The target was a sigma-70 factor of DNA-directed RNA polymerase from Actinomycetes, or possibly one domain of it. Its binding site was a broad, mostly helical surface mixing hydrophobic and charged side chains.

The target sequence was: MPLDEISARWVADLQATGAVREDAHARLHDLLLRAARAEVGRRSGRVRLSGVELDDLAYQAAADAMLAVLGKLAGFRGESRFTTWAYKFVMLEVSAKIGRHFWTRKPTLPLDEADWERIPARFGLSSENEAEWRELMDAFRHSMEHELNERQRLIFKAIVLDGVPLDTLCVELSTNRNAIYKNLYDARRKLRAALVAKGHLSEDAS

The starting design, a 78-residue minibinder, was: MRRRKISRRRRIQILKLFRGGYYYTVYLPEAIENDELPDDIDEVIEDFIEKEVKFLFGDNYELSDEDMEELKEVVRRN

Co-folded model of the target and the binder:
């Protein structure tokens, strides 16, 4: 099926030379920055940053997303609009910058009571029956605290709860991706097993 | 001995807890690095959610369209 006209123009202009390319780069940067600001805004309740600091994150995310878009342009297949495709890179970069911020502020601390109080709303649980999700949260918290070793708990918190990038954890923990994957897999398996044991997941007849 | 069935609502709650940052920290970066992503972000998120469902509830559990859309929004927000 033919690529839509707007997306075709983006691709052609970004692959051009001279003034056409420079204009396309400027338009792309503007597009990605607007997307980054919107995405940062949607996640701002998760971080304690000033408006200036949030906008700086948006600028950094847009710059890095632009590099990624330009570097991956040959891989755009035209199965969606160019702007939809490009948005993936903005989502990734914003998530990585926010996750890195969480790590630098609380790299070794366990979740405190305020963190536990915010998780239901953050993950969309607070609009449901409070008794039901509170019971689940208690079981989840207990499982995190008693089933995981310290390294598994840190990695699960960083990756799953805080969104810390893998490369950041590799550097900070002096380890490699394979080791982090093994710890994460084992942590997720232990947490699943604990929730099964507590009756929160479907199980065998016993 | 007693068999307990997990309600649809409880399953959705568990999915919400297990997948948030994992999408952006593991799944999406690997898919981009390997050039295996479809262009459409919704397809990428749906594939991720389906894999999480299989991990948590087994191969035979299927989400309704309404539940899938709810979970996609949670993934997008992280």
């Amino acid at each position: 099926m033919p690529l839509d006209e707007i997306s075709a123009r983006w691709v052609a202009d970004l692959q051009a030379t001279g003034a056409v390319r420079e204009d396309a780069h400027a338009r792309l940067h503007d597009l990605l920055l607007r997307a980054a600001r919107a995405e940062v805004g949607r996640r701002s309740g998760r971080v304690r940053l000033s408006g200036v600091e949030l906008d700086d994150l948006a600028y950094q995310a847009a710059a890095d997303a632009m590099l990624a878009v330009l570097g991956k342009l040959a891989g755009f297949r035209g199965e969606s609009r160019f702007t939809t495709w490009a948005y993936k890179f903005v989502m990734l970069e914003v998530s990585a910058k926010i996750g890195r911020h969480f790590w630098t502020r609380k790299p070794t601390l366990p979740l405190d009571e305020a963190d536990w109080e915010r998780i239901p709303a953050r993950f969309g649980l607070s609009s449901e029956n409070e008794a039901e999700w509170r019971e689940l949260m208690d079981a989840f918290r207990h499982s995190m605290e008693h089933e995981l070793n310290e390294r598994q708990r840190l990695i699960f918190k960083a990756i799953v709860l805080d969104g810390v990038p893998l490369d950041t954890l590799c550097v900070e923990l002096s380890t490699n991706r394979n080791a982090i994957y093994k710890n994460l897999y084992d942590a997720r398996r232990k947490l699943r097993a604990a929730l099964v044991a507590k009756g929160h997941l479907s199980e065998d007849a016993s | 001995m007693r068999r307990r069935k997990i309600s649809r609502r409880r399953r959705i709650q568990i999915l919400k807890l297990f997948r948030g940052g994992y999408y952006y920290t593991v799944y999406l970066p690997e898919a981009i690095e390997n050039d295996e992503l479809p262009d459409d972000i919704d397809e990428v998120i749906e594939d991720f959610i389906e894999k999480e469902v299989k991990f948590l509830f087994g191969d035979n559990y299927e989400l309704s369209d309404e539940d899938m859309e709810e979970l996609k929004e949670v993934v997008r927000r992280n």

All structures and binding effects here were predicted by computation, and none was measured. In each round, a script made substitutions in the parent sequence, meaning the best binder so far.

Round one tried R10N+Y24K, and the design ranked lower. Both positions lay in the binder's first helix. R10 had formed a salt bridge with target E135 and hydrogen bonds to target H200 and the E132 backbone, whereas asparagine only rested against target E132. K24 gained a salt bridge with target E39, but brought its positive charge near target R43. Either substitution could have been responsible.

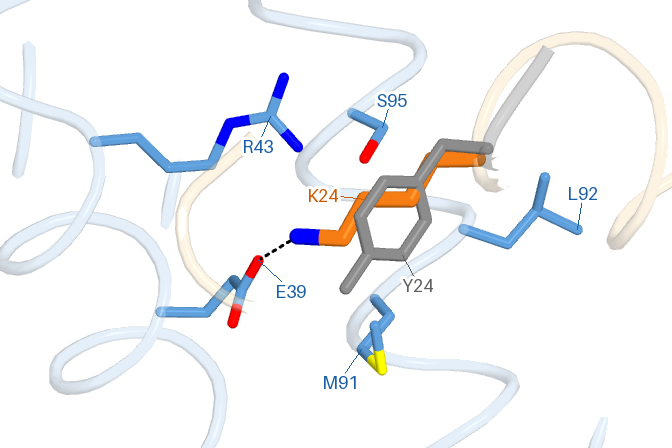
Y24K is shown with the old side chain in gray, the new one in orange, and target E39, R43, M91, L92 and S95 in blue. The close-ups each come from a single predicted structure, whose polar contacts are dashed; a bond that most other predictions lack is treated as absent in the text.

With R2K+L37P in round two, the modelled interface improved. Neither residue at binder position 2 held a steady target contact, and P37 kept the backbone hydrogen bond that leucine had made to target R77. The contacts therefore did not explain the gain, although proline may have stiffened its loop. Both substitutions entered the parent sequence.

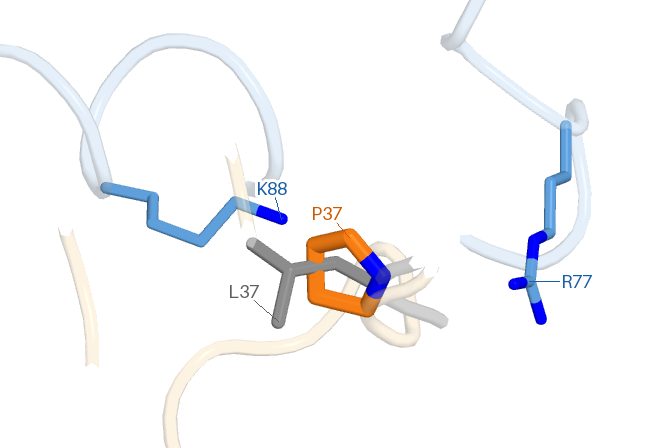
L37P is shown beside target R77 and K88.

Round three introduced V26M+L28S, and predicted binding was weaker. In the first helix, V26 had only grazed the target, and methionine found no lasting contact. L28 had lain against target K88 and L92, and serine reached neither. Losing that hydrophobic cover was a plausible cause, though it was not tested alone.

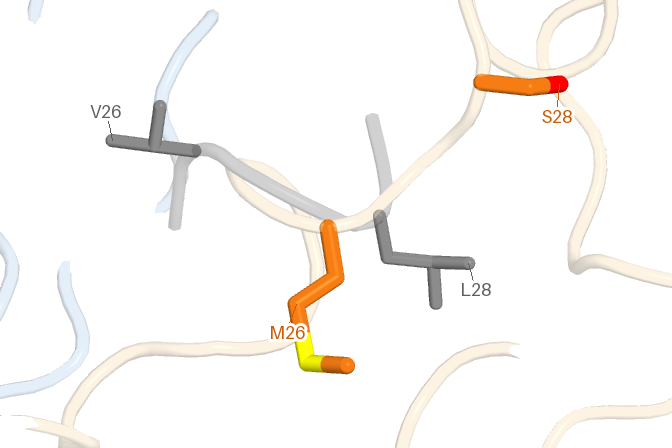
V26M+L28S is shown with the old binder laid onto the new pose and no target residue close enough to draw.

In round four, I14R+E36Q ranked far lower. The variant had no reliable placement on the target, leaving only the old contacts to reason from. I14 had nestled among target L136, H200 and L201, a largely nonpolar patch probably ill suited to arginine. Binder loop residue E36 had bonded to target R77 through its backbone, which glutamine could in principle also do.

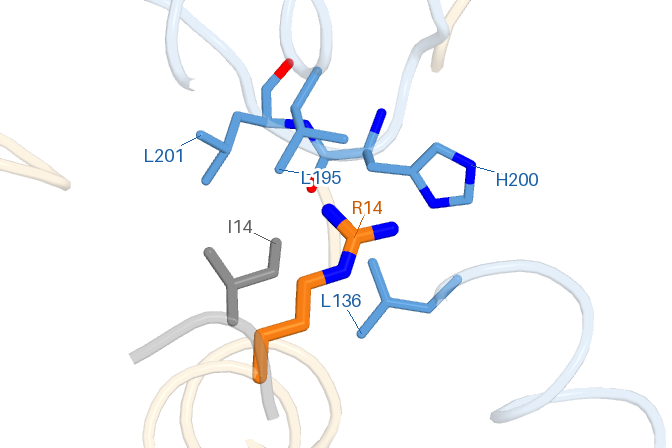
I14R is shown on the earlier design's pose, among target L136, L195, H200 and L201.

Round five brought I6Q+Q13F, and the modelled interface deteriorated sharply, again without a trustworthy pose. I6, in the binder's opening loop, had touched target H200 and L201, while Q13 in the first helix had met target L125 and L136. Added polarity at the first site or a bulky ring at the second might have spoiled the fit.

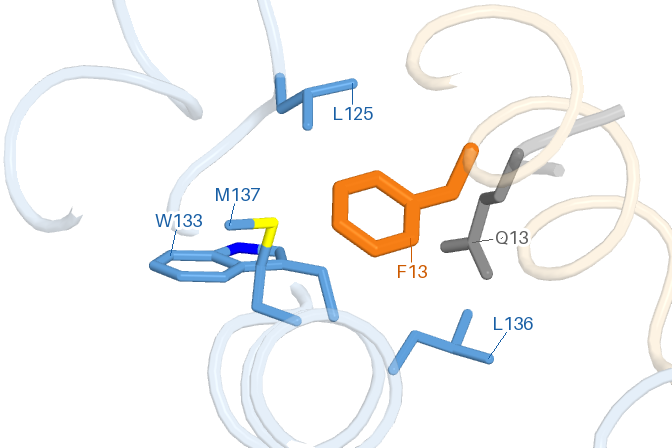
Q13F is shown with target L125, W133, L136 and M137.

For Q13I+I14Q, in round six, predicted binding was much weaker. The pair exchanged a polar and a hydrophobic neighbor, both previously against target L136, and the binder could no longer be placed with confidence. Composition was unchanged, which suggested that the exact location of each side chain on the helix mattered.

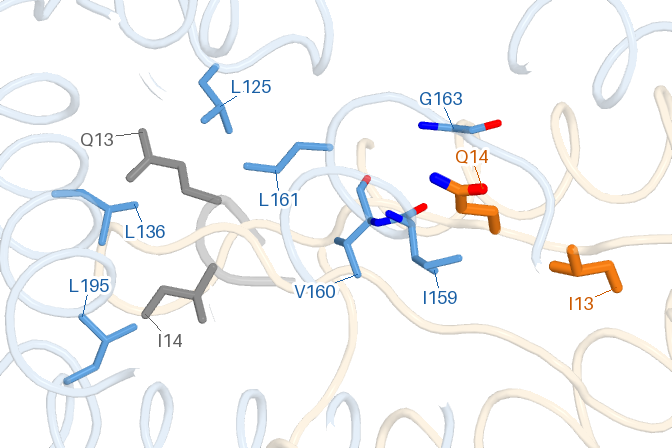
Q13I+I14Q is shown on the earlier design's pose, with target residues including L125, L136 and L195.

The seventh round, E33Q+V74I, was expected to reduce affinity. E33, late in the first helix, had formed a salt bridge with target R177, which neutral glutamine only brushed. Position 74 in the binder's third helix made marginal contact before and after, so the lost charge pair seemed the likelier cause.

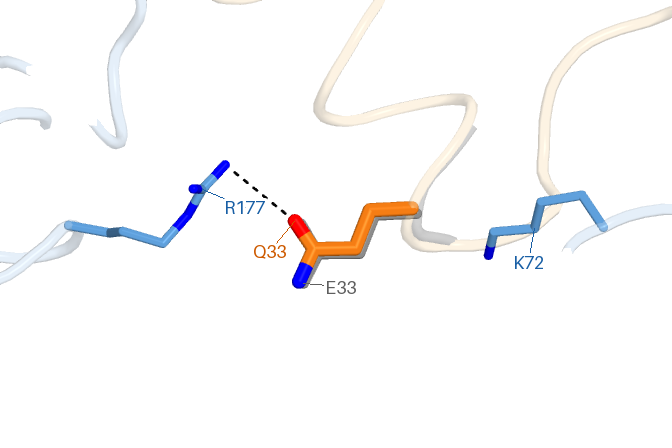
E33Q is shown near target K72 and R177.

Round eight combined R11I+E33W and ranked lower. Binder position 11 had no steady target partner with either side chain. W33 leaned against target K72 but gave up the salt bridge to target R177. Binder E30 picked up that arginine, apparently without making up the difference.

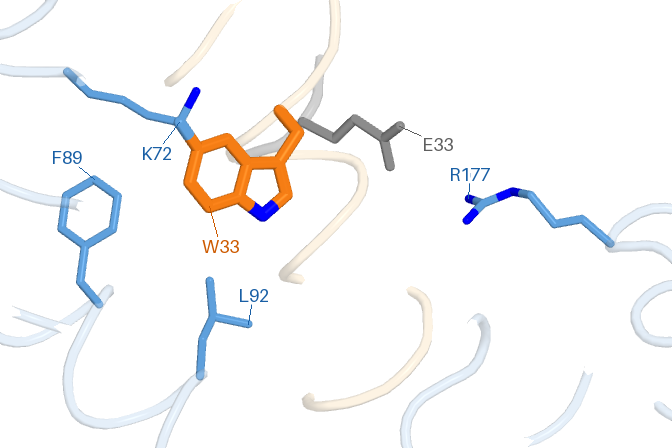
E33W is shown with target K72, F89, L92 and R177.

In round nine, D39H+R77E left predicted binding about the same, and the parent sequence was retained. Binder loop residue D39 had hydrogen-bonded to the backbone of target R77, G78 and E79, whereas histidine merely skimmed target K88 and L92. The binder's own position 77 lost its backbone bond to target R46. The pose shifted, and new contacts elsewhere may have offset these losses.

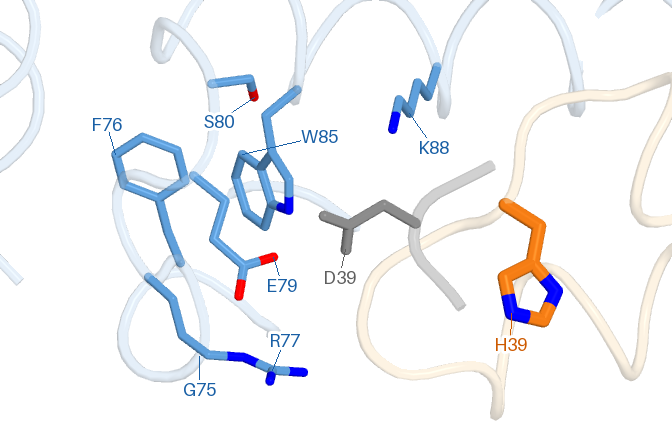
D39H is shown with target residues including F76, R77, E79, W85 and K88.

Round ten tested R10T+Q13I, which ranked far lower. Threonine lost the hydrogen bonds that R10 had made to target E132 and H200. I13 still touched target L125 and L136 and added W133, but nearby, binder R9 lost its salt bridge to target E132 and binder K16 lost contact with target L125. This round alone could not apportion the damage.

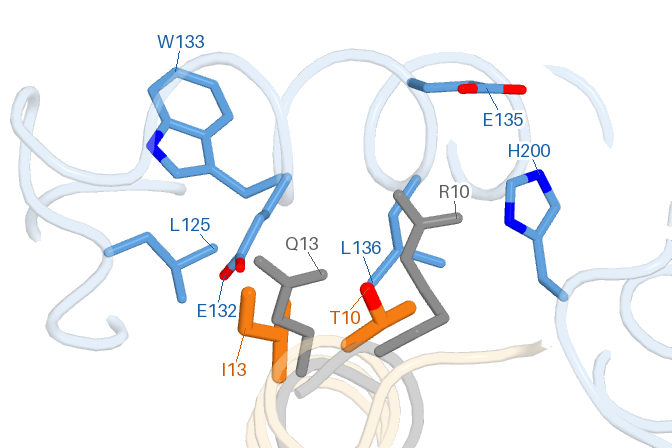
R10T+Q13I is shown with target L125, E132, W133, E135, L136 and H200.

With L28D+E52Y in round eleven, the modelled interface deteriorated severely, and no dependable pose emerged. Aspartate put a charge where leucine had covered target K88 and L92. In the second helix, tyrosine removed the charge that had paired E52 with target R188. Either change in chemistry could have been costly.

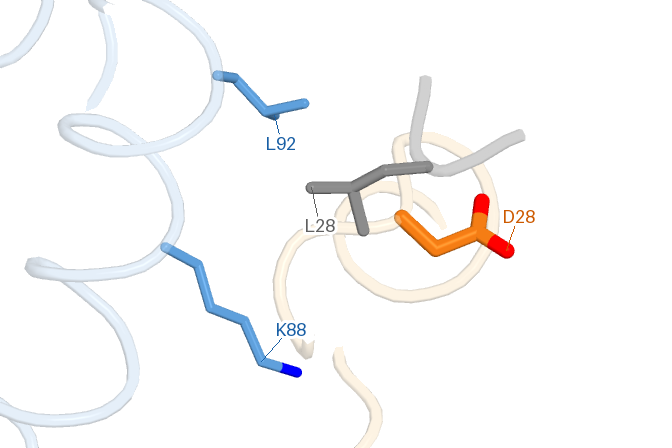
L28D is shown beside target K88 and L92.

Round twelve, Y24I+E33T, was expected to reduce affinity greatly. I24 preserved tyrosine's contacts with target M91 and S95, while T33 made no steady contact. Once more, losing the bridge from binder position 33 to target R177 accompanied a decline, although the contacts did not explain why this one was so large.

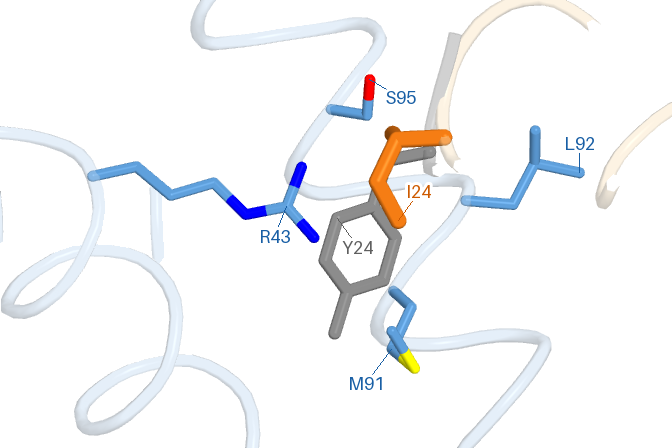
Y24I is shown with target R43, M91, L92 and S95.

In round thirteen, R3H+R10W gave weaker predicted binding. Binder loop position 3 had no stable contact in either form. W10 lay against target E135 and L136 without arginine's hydrogen bonds to target E132 and H200. A large ring may have been a poor match for this acidic edge of the site.

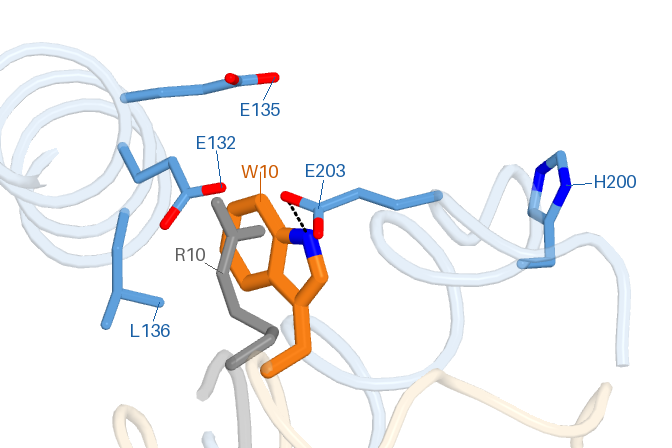
R10W is shown with target E132, E135, L136, H200 and E203.

Round fourteen tested R10T+R19A, which ranked higher. This time T10 hydrogen-bonded to target E132, as did binder S7, and binder Q13 gained a bond to the backbone of target S126. Further along the first helix, R19 had only grazed target F123 and V160, so alanine sacrificed little. Both substitutions joined the parent sequence. Round ten had made R10T in the same parent sequence, so the contrast pointed to harm from Q13I, benefit from R19A, or both.

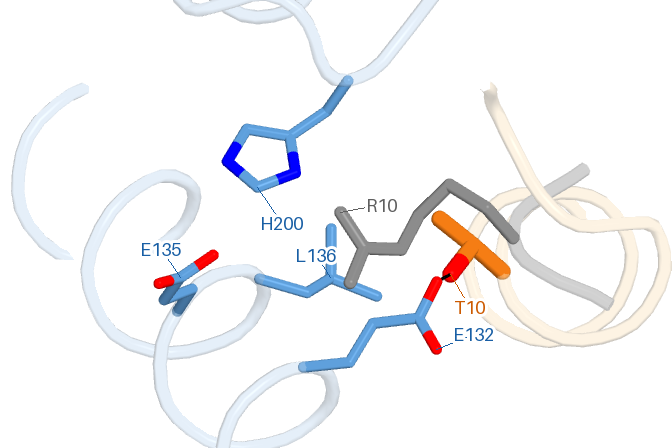
R10T is shown with target E132, E135, L136 and H200.

The modelled interface deteriorated with Q13G+E30K in round fifteen. Glycine gave up glutamine's packing against target L125, W133 and L136 and its bond to target S126, and may also have loosened the helix. K30 stayed against target Y181 but lost the hydrogen bond that glutamate had made to it. Both losses could have contributed.

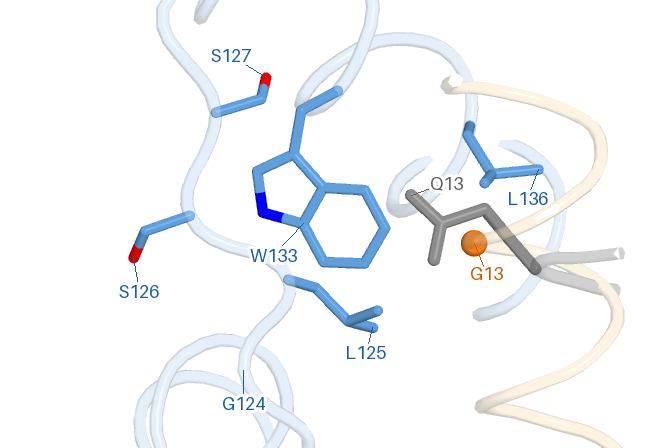
Q13G is shown with target G124, L125, S126, S127, W133 and L136.

Round sixteen introduced R11E+F55W, and predicted binding weakened. Binder position 11 still had no steady partner on the target. In the second helix, F55 had lain along target R188, R189 and R192. Tryptophan kept the backbone bond to target R192 but no longer packed against R189, suggesting that the larger ring fitted less well.

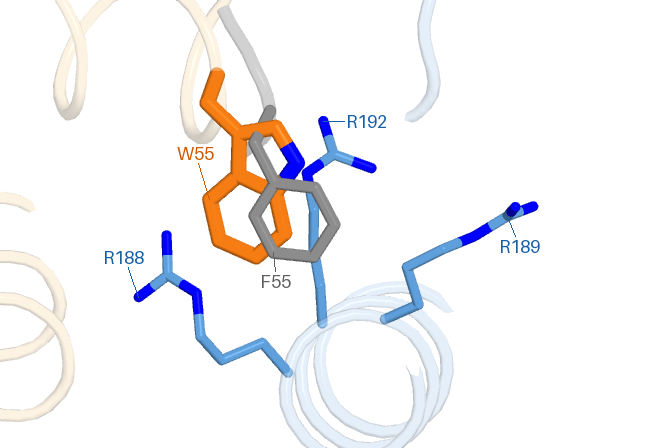
F55W is shown beside target R188, R189 and R192.

In round seventeen, F55W+N78Q ranked lower. W55 again lost target R189. At the binder's C-terminus, Q78 still touched target F123 and hydrogen-bonded to target R122, but lacked asparagine's bond to that residue's backbone. Both F55W variants also lost the contacts of binder I6 with target S202 and binder I14 with target L195, which cast suspicion on tryptophan without isolating it.

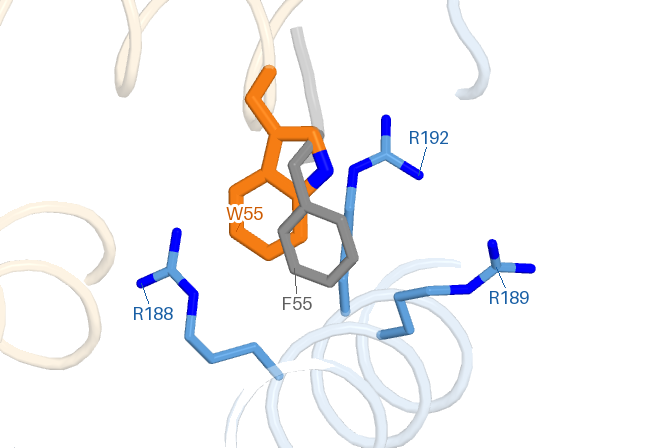
F55W is shown with target R188, R189 and R192 around it.

The best design overall came from round fourteen. It carried R2K+R10T+R19A+L37P, ranked far higher than the start, and had a confidently predicted interface.

Its sequence was: MKRRKISRRTRIQILKLFAGGYYYTVYLPEAIENDEPPDDIDEVIEDFIEKEVKFLFGDNYELSDEDMEELKEVVRRN

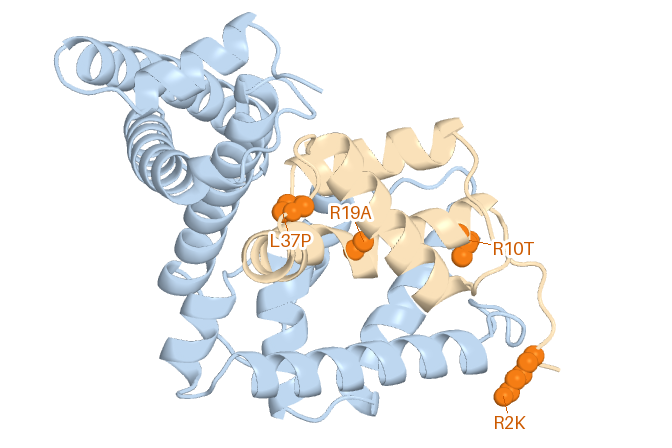
The whole final complex is shown with the target in pale blue, the binder in pale orange, and the side chains changed by R2K+R10T+R19A+L37P as orange spheres.

So what did this target want from a binder? The predictions favored a long first helix with hydrophobic side chains facing nonpolar patches: I14 against target L136, L195 and L201, and L28 against target L92 and K88. Binder L17 and F18 extended that surface, though neither was varied. The preferred design also kept I6 beside target L201, Y24 against target M91, and phenylalanine rather than tryptophan at position 55, along the target's arginines.

Around that packing, the predictions favored specific polar partners: E33 for target R177 and, on thinner evidence, E30 for target Y181 and E52 for target R188. Binder position 13 fared best as glutamine, which could both pack and hydrogen-bond. A small threonine at position 10 was favored together with A19, and a loop proline at 37 together with K2.

The changes to avoid, as far as paired substitutions could show, were polar or charged residues at binder positions 6, 14 and 28, replacement of Q13, loss of the negative charge at 33, and tryptophan at 10 or 55.